Side-chain preferences of a minibinder against SoxX

The starting design is an 81-residue minibinder that lays two helices against SoxX, a sulfur oxidation c-type cytochrome from Gammaproteobacteria. All structures and binding outcomes described here are predicted, and none is measured.

Target sequence: MKTIISLIFLLPLSCSAPMQTPTSAIKQAENPGKQITFSRDKGNCLACHEIEDGESPGNIGPALKNLPSRFNNKKQLRDQIWDATRFNPETSMPPFGKNKIISEIEIDQVVDYLWGIK

Starting binder sequence: DERERRRDLRRHIPRFLRRFLAFLQAHGLPPPPIFAEFPDVEPPPPSPRPPPPDPERHARSYARQAEFFVLIWRRLEAEEQ

Predicted starting complex, target first:
């Protein structure tokens, strides 16, 4: 006789089970450039760019892959992220460095991460 | 310097949002609720434009970037306190 009725109040569904566990947050912190790139309040790069490992990417900007084939060096990629309006005044890409949206160190970390993805 | 930074953001964010509104108009899509955070942004004049590939994905791309700009805009407002 399985009379577990009351336990079924089932309302635990609102438990935010979809919320990421602390383990997931720790793994993201292990690569600071990746963390910044995917953080919605820092890089938010997935909003406009397809990126390896990124879910549901946007398409306003080009896919971020094999960036050494598109840029002569990391500095050129860095300059693009620092202020894309210098290269295209009409761009939708935020001037991350010029407007201090993220720090100079965080930009360097993003550049190092993006330069290494395929 | 800080005044120039804030001025640049106050110019960049509405420019992006006007492009978002232009896209929504071109595709017959309603503006999402996030535009309540930007009451001074007006729709641009209608103009013929070719549709982008995958307009639903394009709309999500705009919306996710607009959410990011809400965070930045609120920071700007807090700085004016």
């Amino acid at each position: 006789m399985k009379t577990i009725i009351s336990l079924i109040f089932l309302l635990p569904l609102s438990c935010s089970a979809p919320m990421q566990t602390p383990t997931s947050a720790i793994k993201q912190a292990e690569n600071p450039g990746k963390q910044i790139t995917f953080s919605r309040d820092k890089g938010n790069c997935l909003a406009c760019h397809e990126i390896e490992d990124g879910e549901s990417p946007g398409n306003i900007g080009p896919a971020l892959k094999n960036l050494p084939s598109r840029f002569n060096n990391k500095k050129q990629l860095r300059d693009q992220i620092w202020d894309a309006t210098r290269f295209n005044p009409e761009t939708s890409m935020p001037p991350f460095g010029k407007n201090k949206i993220i720090s100079e160190i965080e930009i360097d970390q993003v550049v190092d991460y993006l330069w290494g993805i395929k | 310097d800080e005044r120039e930074r804030r001025r640049d953001l106050r110019r960049h964010i509405p420019r992006f949002l006007r492009r978002f509104l232009a896209f929504l108009q071109a595709h017959g899509l309603p503006p999402p609720p996030i535009f309540a955070e930007f009451p001074d942004v007006e729709p641009p004049p209608p103009s013929p434009r070719p549709p982008p590939p995958d307009p639903e994905r394009h709309a999500r791309s705009y919306a996710r970037q607009a959410e990011f700009f809400v965070l930045i805009w609120r920071r700007l407002e807090a700085e004016e306190q």

Helix 1 of the binder follows the target loop from Glu90 to Lys100. Helix 3 crosses target Asp41 to Ile60 and reaches Pro94, Phe96 and Ile101. Each mutant is compared with its parent, the best design so far, which stays in place unless a replacement is stated. Substituted residues always belong to the binder, and the partners they contact to the target.

The first mutant changes arginine 57 to serine and histidine 58 to tyrosine. Arg57 forms a salt bridge with Glu50 and hydrogen-bonds to the Pro57 and Gly58 backbone, while His58 bonds to Asn59 and touches Ile60. For this binder, the pair is predicted to hinder binding. Both new residues reach only Asn59, suggesting a narrower hold on this loop.

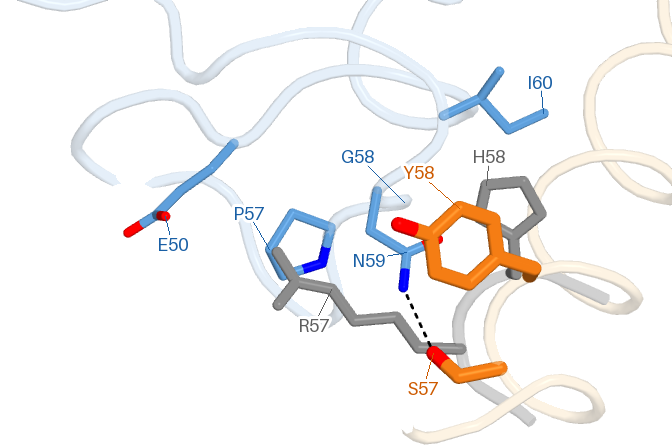
Arginine 57 to serine and histidine 58 to tyrosine, with old side chains gray, new ones orange, and target Glu50 and Pro57 to Ile60 blue. The close-ups each come from a single predicted structure, whose polar contacts are dashed; the text follows the consensus of the predictions, so the two can differ.

Aspartate 1 to leucine comes with serine 61 to threonine. Asp1 has no steady partner, whereas Ser61 hydrogen-bonds to the backbone of Ala47, Asn59 and Ile60. These substitutions likely disfavor complex formation strongly. The binder can no longer be placed reliably, perhaps because threonine's extra methyl group crowds a tight site.

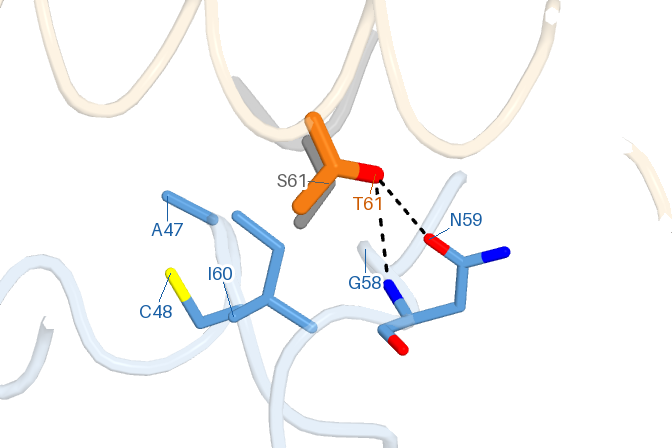
Serine 61 to threonine, near target Ala47, Asn59 and Ile60.

Aspartate 54 to glutamine and tyrosine 62 to tryptophan alter residues that graze Asn59 and rest against Ile60, respectively. Their predicted effect is to reduce binding. Both contacts persist, and although binder Leu71 loses target Asp41, the cause is unclear.

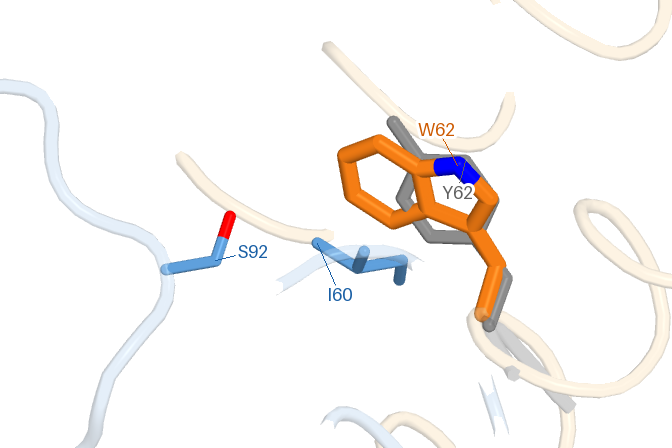
Tyrosine 62 to tryptophan, near target Ile60 and Ser92.

The next mutant changes arginine 19 to lysine and phenylalanine 68 to tyrosine. Arg19 hydrogen-bonds to Ser92 and the Glu90 backbone, and Phe68 sits among Asp41, Lys42, Asn44, Phe96 and Ile101. The modelled interaction gains strength, and this mutant becomes the parent. Lys19 keeps arginine's bonds, while Tyr68 gives up Ile101 and bonds to the Lys42 backbone. A hydroxyl may suit this polar loop, though neither substitution is tested alone.

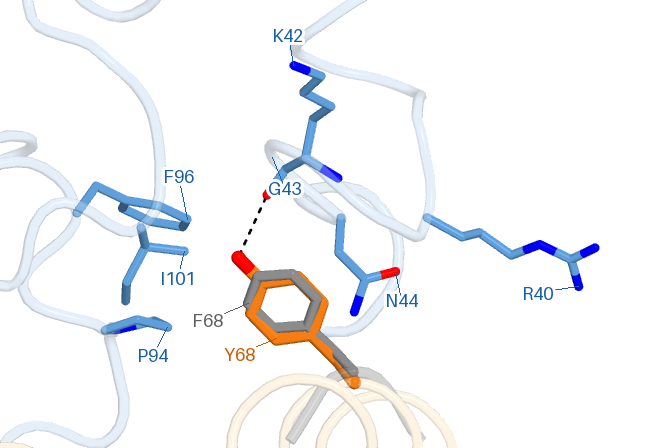
Phenylalanine 68 to tyrosine, near target Lys42, Asn44 and Phe96.

Lysine 19 to arginine, at the Glu90 and Ser92 contact, is paired with proline 52 to serine, which involves no steady contact. Together they are predicted to hinder binding greatly. Arg19 retains the local bonds, but binder Glu2 loses its salt bridge, and binder Arg57 and His58 lose bonds to target Gly58 and Asn59. Removing proline may loosen the loop leading into helix 3.

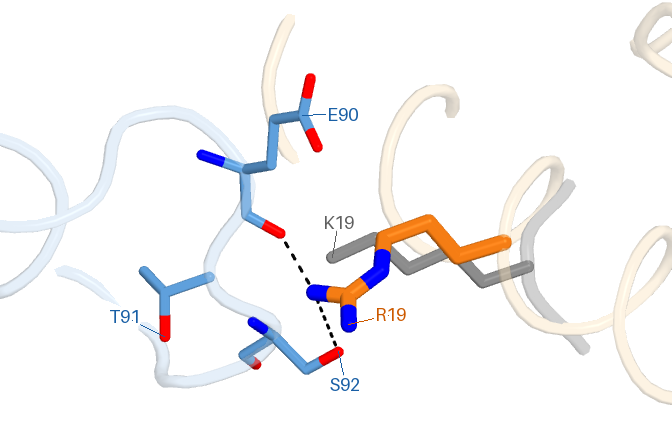
Lysine 19 to arginine, near target Glu90, Thr91 and Ser92.

Phenylalanine 69 to valine and leucine 71 to aspartate replace a ring lying against Pro94 and a side chain brushing Arg40. The combination likely disfavors complex formation. Neither new residue holds a contact, and binder Tyr68 loses target Asp41. Valine is probably too short to reach the proline.

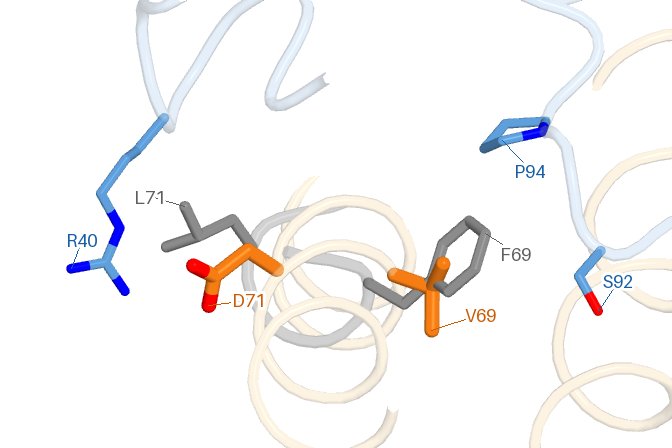
Phenylalanine 69 to valine and leucine 71 to aspartate, near target Arg40 and Pro94.

Arginine 57 to proline accompanies glutamine 65 to alanine. In the parent, Arg57 bonds to the target backbone at Pro57 and Gly58, and Gln65 bonds to Asn44 and touches Cys48. The expected result is reduced binding. Both replacements make only glancing contact, presumably because they lack the reach and polar ends of the originals. A new bond from binder Arg75 to target Asp41 comes with losses elsewhere.

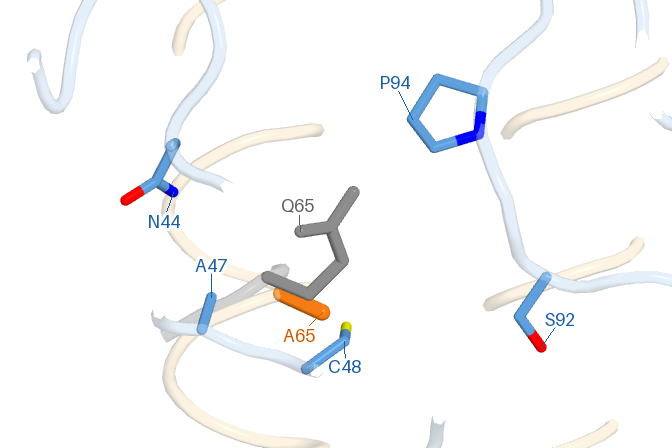
Glutamine 65 to alanine, near target Asn44, Ala47 and Cys48.

Lysine 19 to arginine recurs with glutamine 65 to methionine, changing the partner of Glu90 and Ser92 and that of Asn44 and Cys48. The computed interaction loses strength against the parent. Arg19 adds a salt bridge with Glu90, and Met65 touches Ala47, Cys48 and Pro94 without bonding to Asn44. These contacts do not reveal which change is responsible.

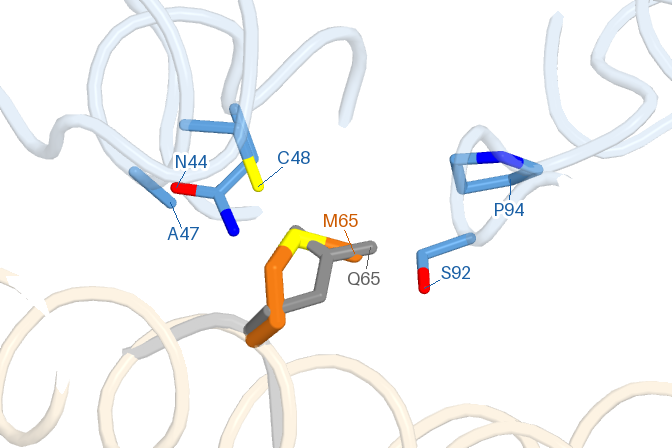
Glutamine 65 to methionine, near target Asn44, Cys48 and Pro94.

Another mutant takes arginine 64 to lysine and isoleucine 72 to glutamate. Arg64 bonds to the Leu46 and Ser56 backbone and touches Ala47, while Ile72 leans on Ile101. For this binder, the pair is expected to hinder binding severely. No dependable bound arrangement emerges. Placing a charge against hydrophobic Ile101 is one plausible cause.

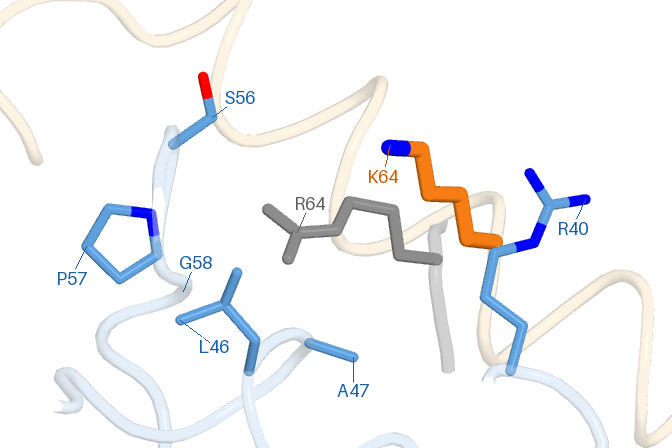
Arginine 64 to lysine, near target Leu46, Ala47 and Ser56.

Arginine 64 to valine replaces the same backbone-binding residue, and tyrosine 68 to glutamine replaces the ring among Asp41, Lys42, Asn44 and Phe96. This likely disfavors complex formation by a wide margin. The placement is too uncertain to assign contacts, but losing the broad aromatic surface could unseat helix 3.

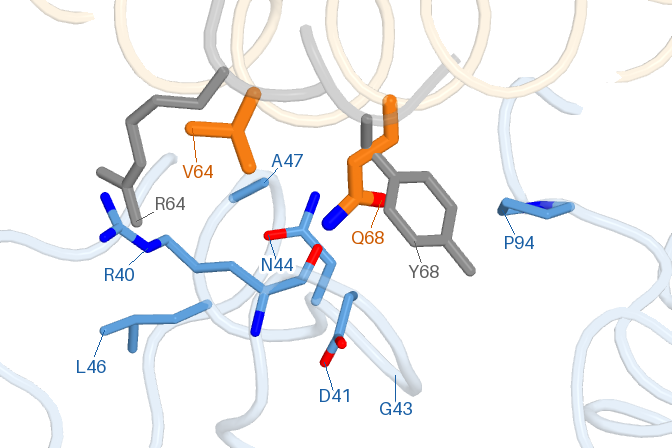
Arginine 64 to valine and tyrosine 68 to glutamine, overlaid on the parent's pose near target Asp41, Asn44 and Ala47.

On helix 1, aspartate 8 to serine joins arginine 15 to tyrosine. Asp8 forms a salt bridge with Lys98 and bonds to Asn99, and Arg15 bonds to the Pro89 backbone. The predicted effect is a large reduction in binding. Ser8 only skims its neighbours and Tyr15 lies against Glu90, so the loss of polar anchors is a likely reason.

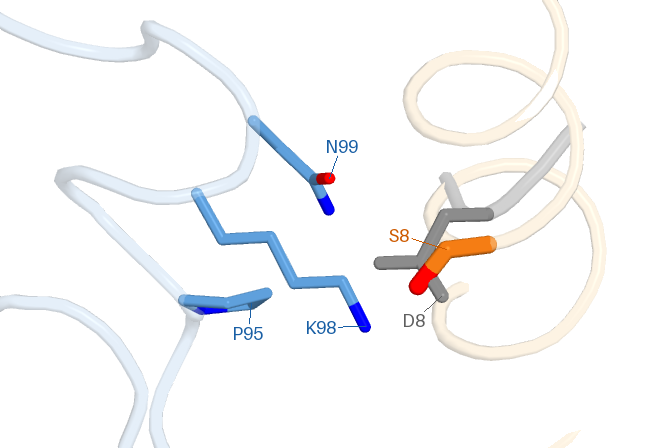
Aspartate 8 to serine, near target Lys98 and Asn99.

Proline 14 to arginine and phenylalanine 69 to tyrosine change a residue with no steady partner and the ring against Pro94. The modelled interaction gains greatly in strength, and this mutant becomes the parent. Arg14 also lacks a partner and Tyr69 stays against Pro94, but binder Arg5, Leu9 and His12 gain contacts with target Asn99, Ile101 and Met93, respectively, while binder Phe16 and Ser61 give up some contact. Since proline disrupts helical hydrogen bonding, its removal may let helix 1 seat better, although that substitution is not isolated.

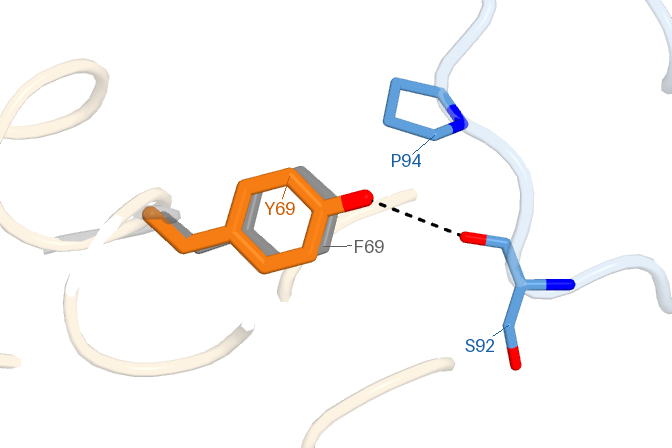
Phenylalanine 69 to tyrosine, near target Ser92 and Pro94.

Arginine 15 to valine is combined with serine 61 to tyrosine. Arg15 now touches Glu90, and Ser61 bonds to the Ala47 backbone beside Gly58 and Ile60. The pair is predicted to hinder binding greatly. Val15 has no lasting contact. Tyr61 reaches Ser92 but drops the Ala47 bond, and binder His12, Pro53 and Arg57 lose bonds too. As with threonine, the site may lack room for more than serine.

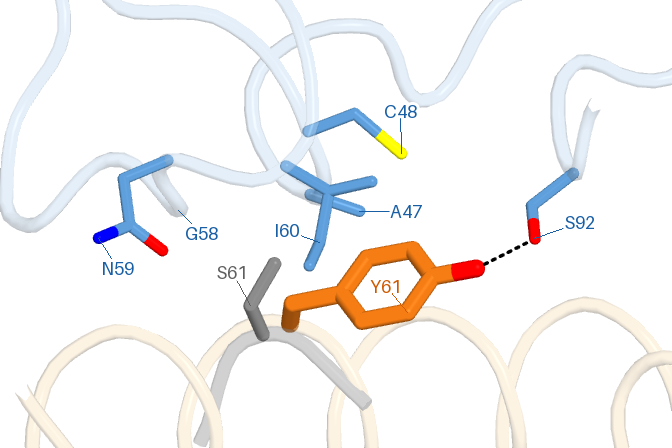
Serine 61 to tyrosine, near target Ala47, Ile60 and Ser92.

Glutamine 65 to tryptophan and tyrosine 68 to phenylalanine replace residues that hydrogen-bond to Asn44 and the Lys42 backbone. They likely disfavor complex formation strongly. Trp65 spreads across Asn44, Ala47, Cys48, Pro94 and Phe96, and Phe68 reaches Ile101, but neither keeps its bond. The indole may be too bulky here despite its wider contact.

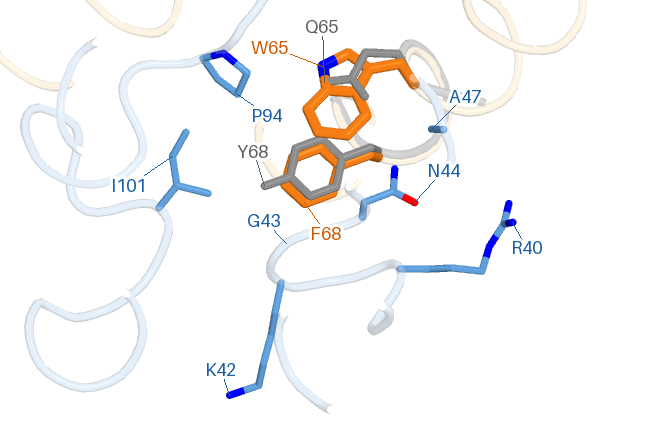
Glutamine 65 to tryptophan and tyrosine 68 to phenylalanine, near target Lys42, Asn44 and Pro94.

Histidine 12 to leucine comes with arginine 57 to tyrosine. His12 bonds to the Met93 backbone amid Ser92, Pro94 and Pro95, and Arg57 bonds to target Pro57 and Gly58. The computed effect is sharply reduced binding. Leu12 keeps only Pro95, Tyr57 keeps only Pro57, and binder Asp8 loses its salt bridge and hydrogen bond. Both helices appear to lose anchorage.

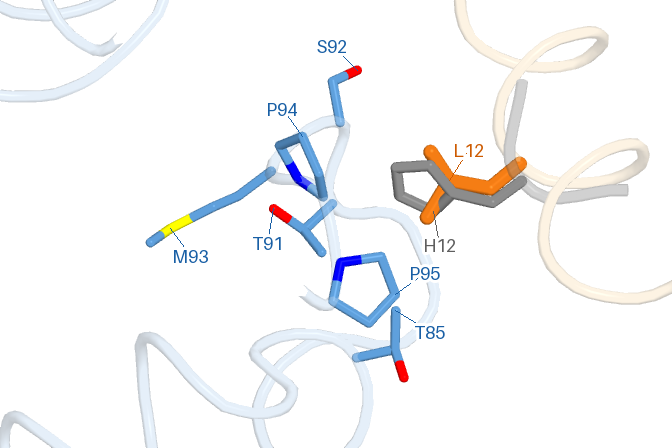
Histidine 12 to leucine, near target Ser92 to Pro95.

Arginine 64 to glutamate is paired with tyrosine 68 to phenylalanine. Arg64 bonds to the Ser56 backbone but lies near the like-charged Arg40, and Tyr68 bonds to Lys42. The predicted interaction keeps roughly the parent's strength. Glu64 forms a salt bridge with Arg40 and bonds through its backbone to Asn44, while Phe68 stays in its pocket. Better charge pairing may offset the lost bonds, or those bonds may matter little.

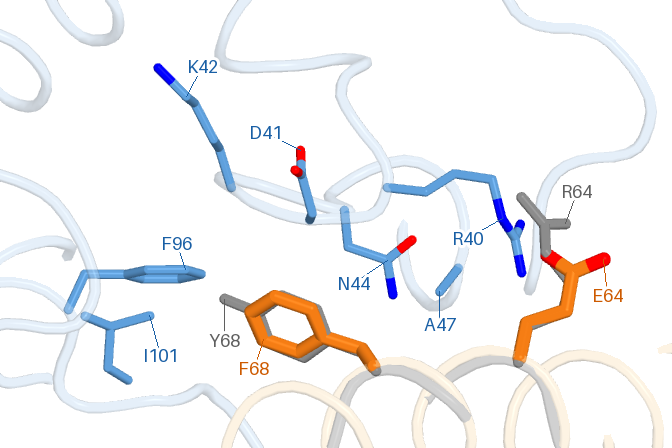
Arginine 64 to glutamate and tyrosine 68 to phenylalanine, near target Arg40, Lys42 and Asn44.

Leucine 9 to glutamine and glutamine 65 to tyrosine alter the contact with Asn99 and Ile101 and that with Asn44 and Cys48. For this binder, they are expected to hinder binding greatly. Gln9 loses Ile101, Tyr65 adds Ala47 and Pro94 but no longer bonds to Asn44, and binder Tyr68 sits less closely against target Lys42. Lost hydrophobic contact and aromatic crowding could both contribute.

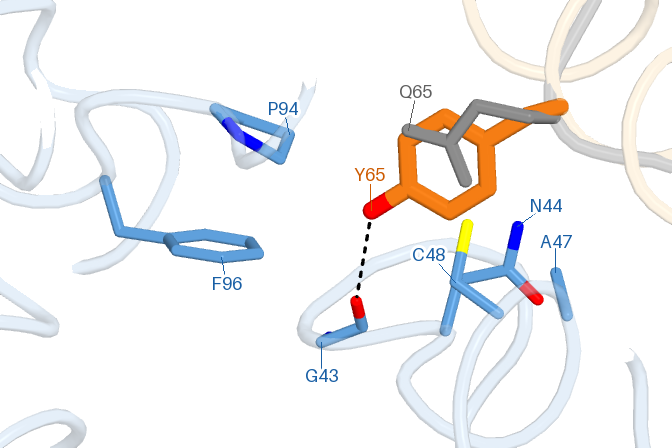
Glutamine 65 to tyrosine, near target Asn44, Cys48 and Pro94.

Glutamate 2 to glutamine and tyrosine 69 to phenylalanine change the salt-bridge partner of Lys100 and the ring against Pro94. They likely leave complex formation about the same. Gln2 only brushes Lys100, Phe69 keeps Pro94, and binder His12 loses its bond to target Met93. Neither the salt bridge nor the hydroxyl seems essential.

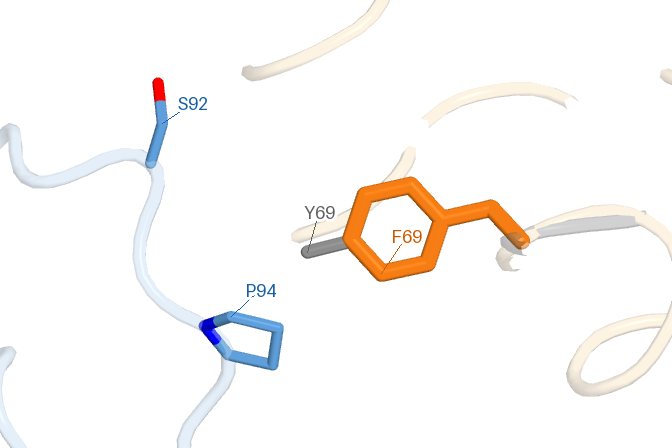
Tyrosine 69 to phenylalanine, near target Ser92 and Pro94.

Glutamine 65 to methionine, at the Asn44 and Cys48 contact, is combined with tyrosine 69 to phenylalanine, at Pro94. Relative to the parent, this does essentially nothing to predicted binding. Phe69 holds its contact, and Met65 lies against Ala47, Cys48 and Pro94. A flexible chain of similar size can apparently do without glutamine's hydrogen bond, which hints that Arg19 burdens the earlier methionine mutant, though the parents differ.

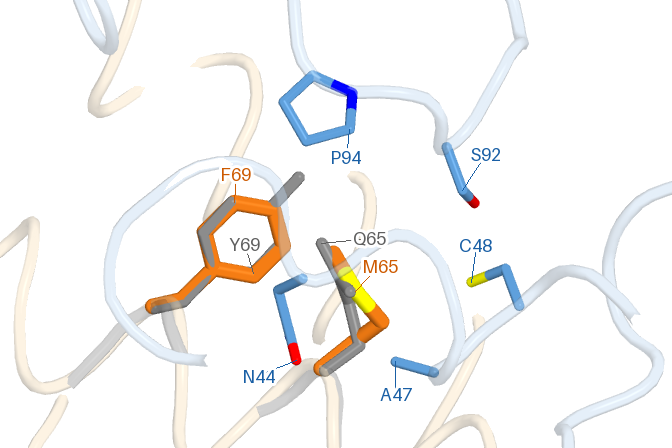
Glutamine 65 to methionine and tyrosine 69 to phenylalanine, near target Asn44, Cys48 and Pro94.

The best design overall carries proline 14 to arginine, arginine 19 to lysine, and phenylalanines 68 and 69 to tyrosine. It is predicted to bind far better than the starting design, with a confidently modelled interface.

Final binder sequence: DERERRRDLRRHIRRFLRKFLAFLQAHGLPPPPIFAEFPDVEPPPPSPRPPPPDPERHARSYARQAEYYVLIWRRLEAEEQ

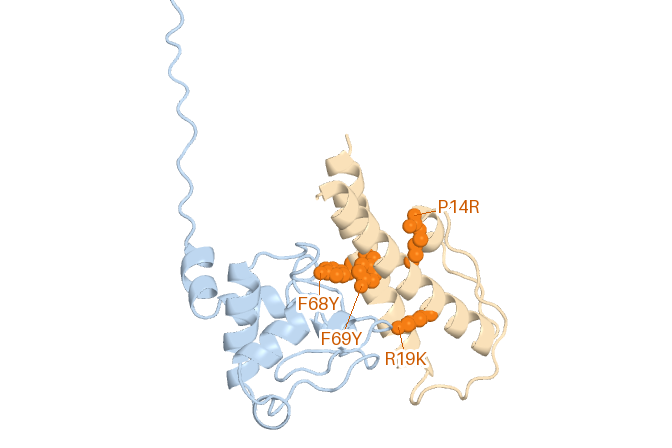
The final complex, with the target pale blue, the binder pale orange and side chains that differ from the start as orange spheres.

The predictions favor a binder that hydrogen-bonds to the exposed loop backbone of SoxX and covers the nonpolar patches nearby, though the paired substitutions make each positional preference an inference. On binder helix 3, they favor Arg57 and His58 along target Pro57 to Ile60, a small serine at 61, tyrosine at 62, and a flexible glutamine or methionine at 65. Positions 68 and 69 suit aromatic rings, with no clear need for the hydroxyls, and 72 suits a hydrophobic residue. Position 64 accepts arginine or, at least alongside Phe68, a glutamate facing target Arg40.

On helix 1, the predictions favor aspartate at 8 opposite target Lys98, leucine at 9, histidine at 12 against the target Met93 backbone, arginine at 15 and lysine at 19, probably with no proline at 14. They argue against enlarging position 61, placing a large ring at 65, shrinking 68 or 69, putting acids at 71 or 72, and exchanging backbone hydrogen bonds for bulk alone.